User: The target is the putative nuclease ybcO from Enterobacteria phage 82.

Target sequence: MADLRKAARGRECQVRIPGVCNGNPETSVLAHIRLTGLCGTGTKPPDLIATIACSACHDEIDRRTHFVDAGYAKECALEGMARTQVIWLKEGVIKA

Starting minibinder: QREALIREFVRRGRENPRYQPNVAAGEAFLRNPERDDSPAARAVKRLYARTLGRPLDLESLLEWVERDFRASGGRFLFDELARAR

Expert: All structures and binding outcomes here are computed predictions, not laboratory measurements.

User: What does L47→K/R67→H/S72→V do to the binder?

Expert: L47 in helix 3 and R67 and S72 in helix 4 have no assignable partners, because the starting design, our template, has no reliable placement on the target. The mutant ranks lower, and its placement is uncertain too.

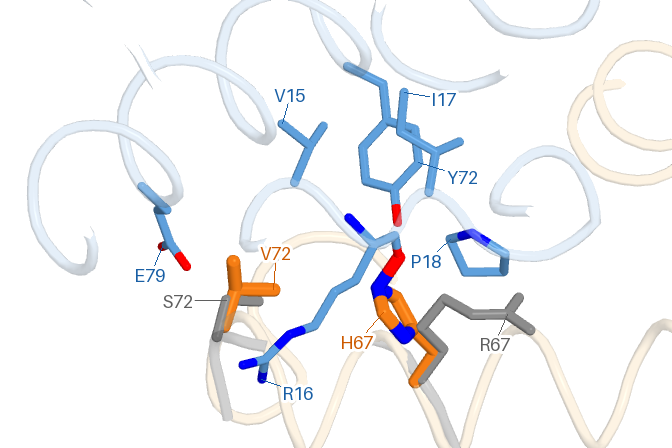
R67→H/S72→V near target R16, P18 and Y72, with the old binder overlaid on the new pose, old side chains gray, new ones orange and target residues blue. Only one of the repeated predictions is pictured each time, with dashes for its possible hydrogen bonds; some don't hold up in repeat predictions, and the text doesn't count them.

User: What about L47→Y/A71→D/S72→L?

Expert: These positions in helices 3 and 4 have no established contacts. The result is a predicted loss, with no dependable pose to explain it.

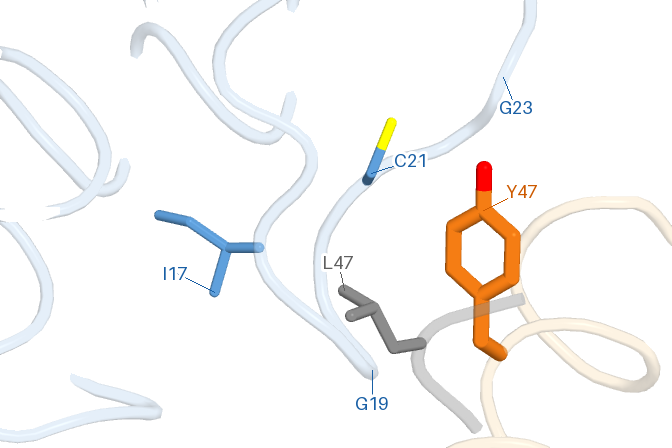
L47→Y near target I17, G19 and C21, with the old binder superimposed.

User: And A49→R/L52→Q/S72→P/R85→Q?

Expert: The swaps span helices 3 and 4 and the binder's tail, all without known partners. The mutant is predicted to bind more weakly. Proline may disturb helix 4, though its effect is not isolated.

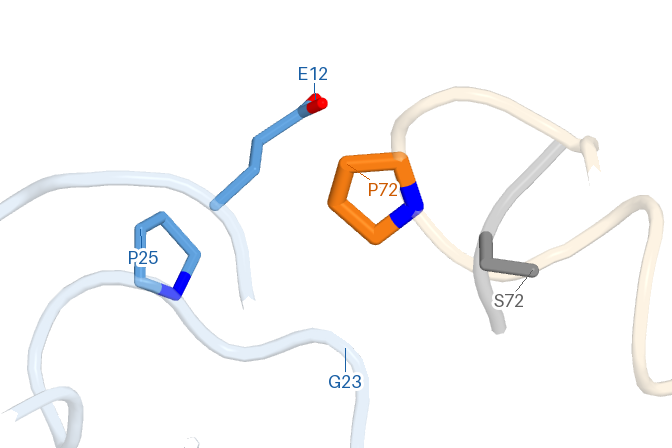
S72→P near target E12, G23 and P25, with the old binder superimposed.

User: How does R67→N/D68→H/R75→Q/F76→R fare?

Expert: It replaces three charged residues and an aromatic one in helices 4 and 5, none with a defined contact. This is expected to hurt, and the docking remains unresolved.

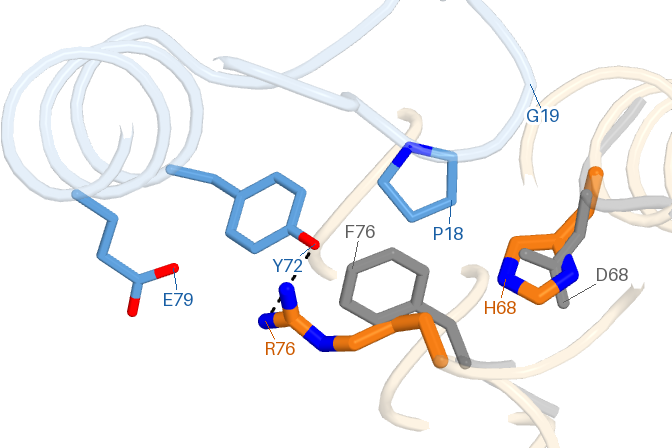
F76→R/D68→H near target P18, G19 and Y72, with the old binder superimposed.

User: What happens with R50→F/T51→D/R67→G/D68→S?

Expert: These polar residues of helices 3 and 4 also lack clear partners. The mutant ranks lower, still without a settled pose. Glycine could loosen helix 4, but that is conjecture.

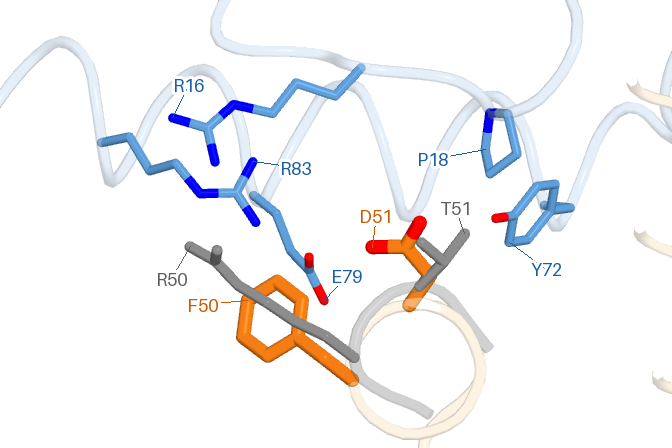
T51→D/R50→F near target R16, Y72 and E79, with the old binder superimposed.

User: And W64→N/A71→S/S72→V/R75→Q?

Expert: The first three lie in helix 4 and the last in helix 5, their contacts unknown. Predicted binding is weaker, and no trustworthy interface shows why.

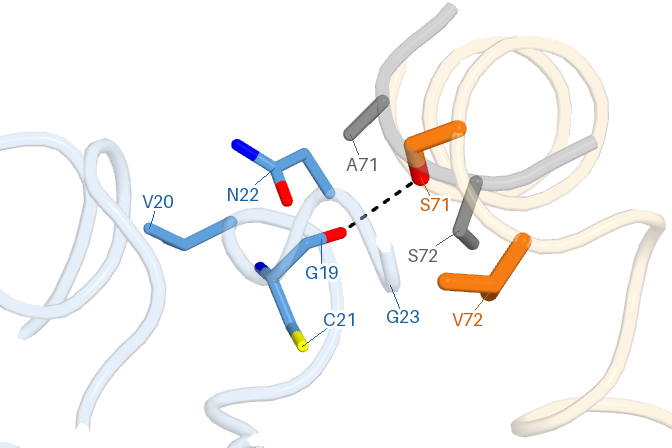
A71→S/S72→V beside target G19, V20 and C21.

User: What about L47→W/R50→A?

Expert: Both sit in helix 3, without identifiable partners. The pair brings a predicted loss that the uncertain pose cannot explain, so the starting design remains the template.

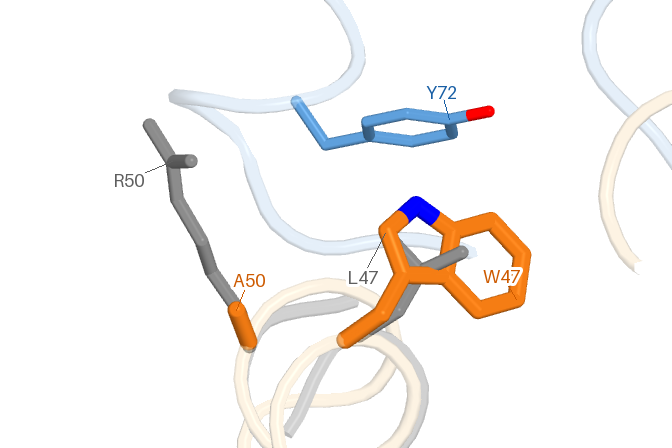
R50→A/L47→W near target Y72, with the old binder superimposed.

User: What does T51→A/F76→Y do?

Expert: Neither T51 in helix 3 nor F76 in helix 5 has a defined contact. The mutant is predicted to bind more tightly and becomes the template, now with a credible pose. A51 forms a backbone-to-backbone hydrogen bond with target D69 and rests against target Y72, while Y76 lies against target loop residues R16, P18 and C21. Small alanine may let the backbones approach while tyrosine covers the loop, but neither swap can take sole credit.

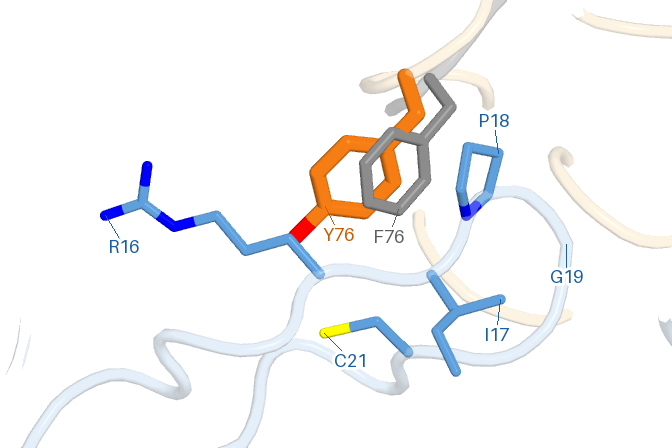
F76→Y beside target R16, P18 and C21.

User: How about R50→L/Y76→L?

Expert: Binder R50 leans on target Y72 and forms a salt bridge with target E75, and Y76 covers target R16, P18 and C21. The predicted loss is large, and the pose becomes unreliable. Leucine supplies neither a positive charge nor a broad ring, so either swap could be responsible.

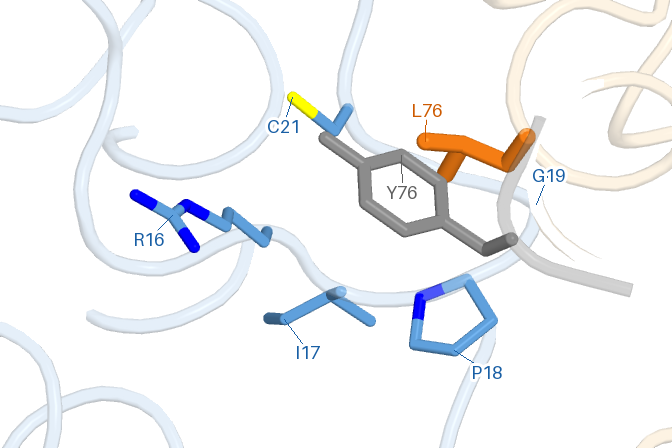
Y76→L beside target R16, P18 and C21.

User: And L52→F/A71→L?

Expert: L52 in helix 3 grazes target F67 and D69, and A71 skims the target loop from G19 to N22. The ranking is essentially unchanged, so the template stays. F52 meets target V68 and L71 meets target V20, while binder R67 and S72 hydrogen-bond to the target backbone at G19 and C21, respectively. Binder R75 loses its salt bridge with target E12, possibly offsetting these additions.

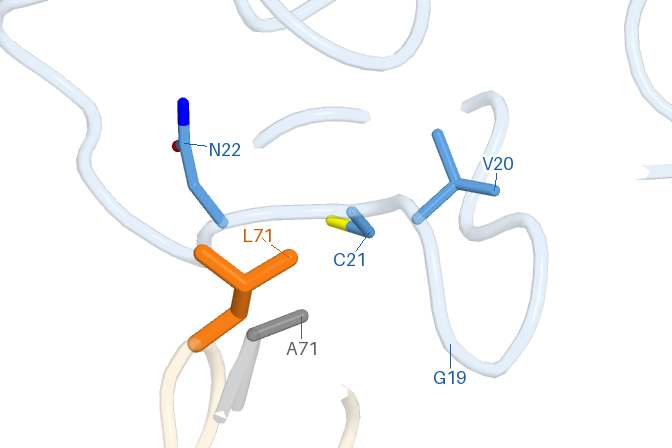
A71→L beside target G19, V20 and N22.

User: What comes of R35→E/P39→A/A71→L/S72→T?

Expert: Loop residue R35 and P39 in helix 3 make no lasting target contact, while A71 and S72 brush the target around C21. This mutant ranks lower and cannot be placed reliably. The swaps outside the interface might alter the binder's shape, but contacts offer no explanation.

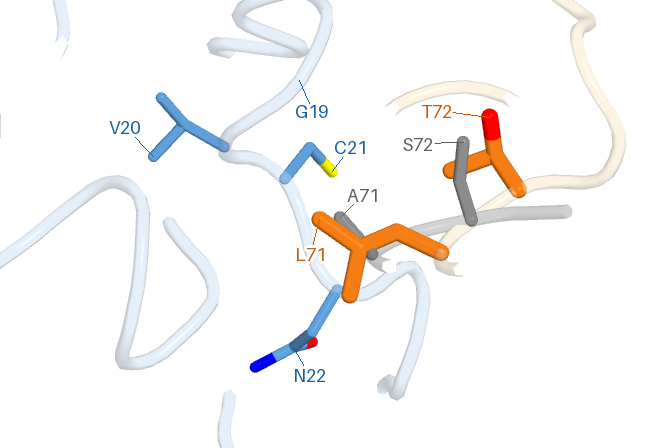
A71→L/S72→T beside target V20, C21 and N22.

User: What about A51→W/L52→R/G53→N?

Expert: At the end of helix 3, A51 engages target D69 and Y72, L52 grazes target F67 and D69, and loop residue G53 just reaches D69. The mutant is predicted to bind far more weakly, with no clear pose. Tryptophan may crowd the close backbone contact, though the other swaps could contribute.

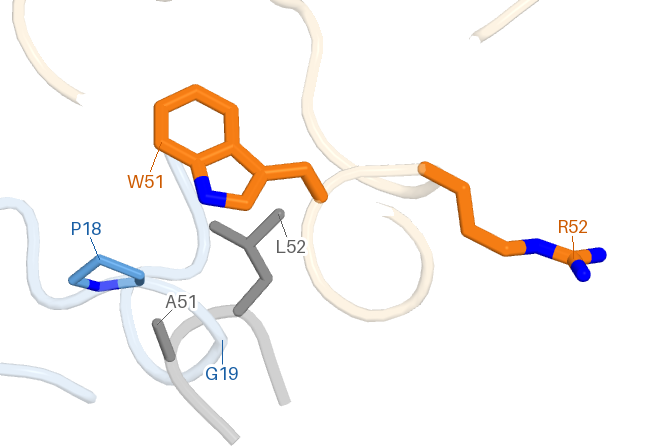
A51→W/L52→R near target P18 and G19, with the old binder superimposed.

User: And A71→K/R75→H?

Expert: A71 sits lightly against the target loop around V20, and R75 pairs with target E12. These swaps are expected to hurt, and the docking turns uncertain. Lysine may suit the nonpolar valine poorly, and mostly neutral histidine is unlikely to preserve the salt bridge.

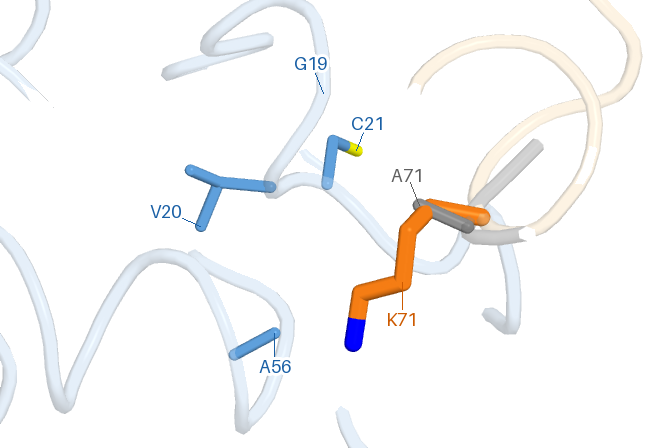
A71→K near target G19, V20 and C21.

User: How does R50→Y/W64→L/S72→M fare?

Expert: R50 contacts target Y72 and E75, W64 presses on target P18 and hydrogen-bonds to its backbone, and S72 grazes target C21. The mutant ranks lower and has no dependable pose. Tyrosine lacks arginine's charge and leucine lacks tryptophan's ring and NH donor, either of which could matter.

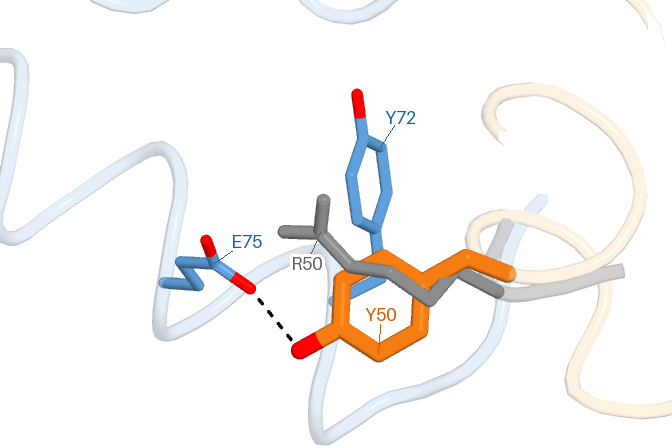
R50→Y beside target Y72 and E75.

User: What happens with V44→F/D68→S/F69→L/A71→L?

Expert: Binder V44 in helix 3 and F69 in helix 4 have no persistent target partners. D68 brushes target P18 and G19, and A71 skims the same loop. The modelled interface improves greatly, making this the template.

L71 settles against target V20, S68 grazes target G19, and F44 and L69 still lack steady contacts. Binder R67 hydrogen-bonds to the backbone of target G19, and binder R83 forms a salt bridge with target E79, although it also nears the target's own R83. Leucine suits a nonpolar neighbour like valine, yet earlier mutants containing A71→L bring no gain, so the accompanying swaps probably matter, perhaps by adjusting the binder's internal packing.

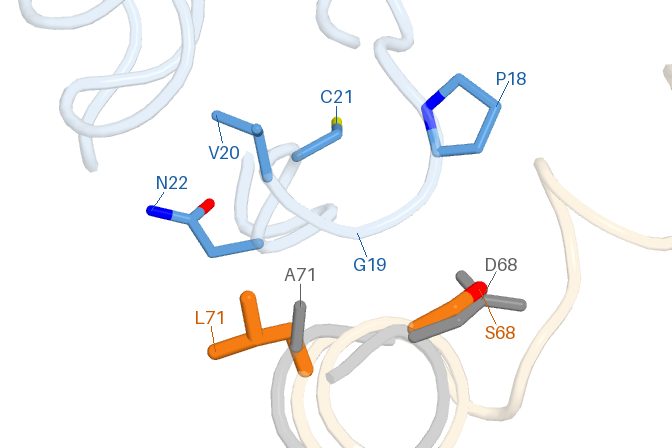
A71→L/D68→S beside target P18, G19 and V20.

User: What about Y48→F/L52→F/S68→D/R75→K?

Expert: Y48 in helix 3 has no regular target contact, L52 now rests on target V68, S68 grazes target G19, and R75 pairs with target E12. The outcome is a predicted loss.

F52 reaches target F67 and V68, D68 touches target P18 and hydrogen-bonds to the G19 backbone, and K75 keeps the salt bridge. Binder E63 and W64 also meet target F67, and binder L77 meets target P18. These added contacts do not explain the loss, though partly burying aspartate's charge could be costly.

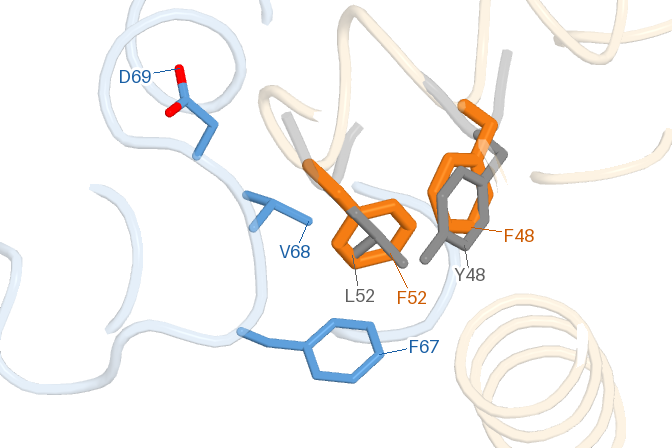
L52→F/Y48→F with target F67, V68 and D69.

User: And L47→F/A51→N/R75→H?

Expert: L47 just reaches target Y72, A51 engages target D69 and Y72, and R75 pairs with target E12. The modelled interface deteriorates sharply.

F47 lies against target P18 and Y72, and N51 keeps alanine's contacts. Binder Y76 and E80 gain hydrogen bonds to target E12 and Y72, respectively. However, H75 loses the salt bridge and binder R50 comes off target Y72. The missing charge pair or crowding around that tyrosine may outweigh the additions.

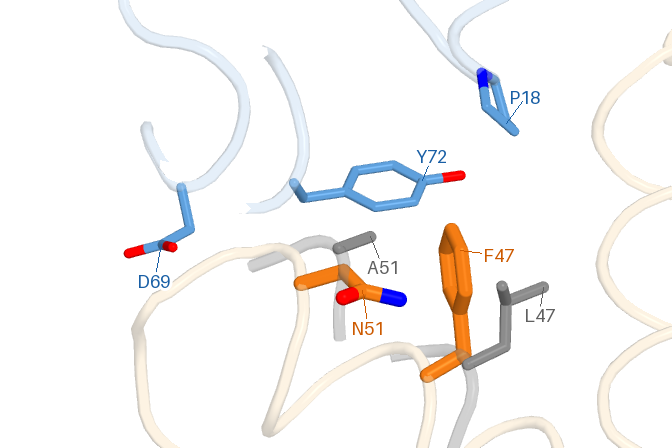
A51→N/L47→F beside target P18, D69 and Y72.

User: What does L52→F/L71→N do?

Expert: The leucines rest on target V68 and V20, respectively. This mutant is predicted to bind more weakly. F52 keeps its partner, while N71 trades V20 for a hydrogen bond to the backbone of target G19, which binder S68 also bonds to. Binder Y76 leaves target P18 and bonds to target E12, as binder L77 moves onto P18. Since L52→F also appears in a neutral mutant, lost nonpolar packing at position 71 is the likelier cause.

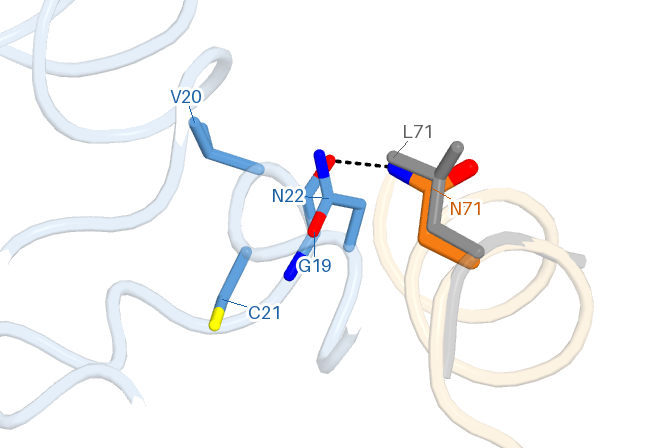
L71→N beside target G19, V20 and C21.

User: How about Y48→F/L52→F/S72→T?

Expert: Y48 has no steady partner, L52 rests on target V68, and S72 brushes target C21 and N22. The mutant ranks higher and becomes the template.

F52 spans target F67 and V68, binder E63 and W64 also meet F67, and T72 fits against target C21, while F48 still makes no lasting contact. Threonine's extra methyl group plausibly fills space beside the cysteine. The same Y48→F/L52→F pair ranks lower alongside S68→D/R75→K, so the difference may reflect adding T72, keeping S68 and R75, or both.

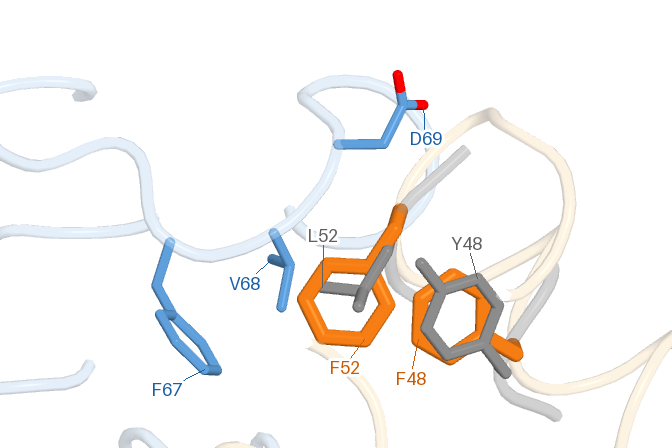
L52→F/Y48→F with target F67, V68 and D69.

User: Which design comes out best overall?

Expert: That last mutant, which is predicted to bind far more tightly than the start. It carries V44→F/Y48→F/T51→A/L52→F/D68→S/F69→L/A71→L/S72→T/F76→Y.

Final sequence: QREALIREFVRRGRENPRYQPNVAAGEAFLRNPERDDSPAARAFKRLFARAFGRPLDLESLLEWVERSLRLTGGRYLFDELARAR

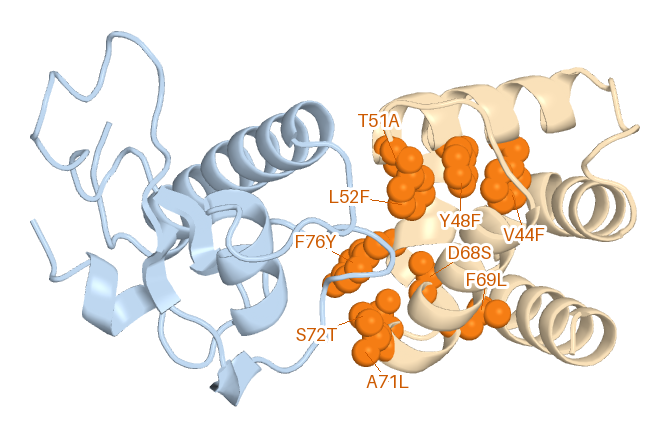
The final complex, with the target pale blue, the binder pale orange and side chains that differ from the start as orange spheres.

User: What does this target want from a binder?

Expert: The predictions favor covering the target loop from R16 to C21 with aromatic and nonpolar surfaces: binder W64 on P18, Y76 across R16, P18 and C21, leucine at 71 on V20, and compact threonine at 72 on C21. Binder W64 and R67 add hydrogen bonds to that loop's backbone.

At the target's F67 to D69 loop, they favor small alanine at binder position 51, where the backbones pair, and a hydrophobic residue at 52. In the best design that is phenylalanine, which joins binder E63, W64 and R67 around target F67. Along the target helix, binder arginines 50 and 83 complement E75 and E79, and binder R50, A51 and E80 engage Y72.

Keeping binder R75 is also favored, though its role is unclear: it pairs with target E12 in earlier templates but sits near the like-charged target R16 in the final model.

The predictions disfavor mutants that enlarge A51, put polar or charged residues at 71, or replace R50, W64 or Y76. Every mutant combines several swaps, so these preferences are inferences, and extra contacts alone do not guarantee a predicted gain.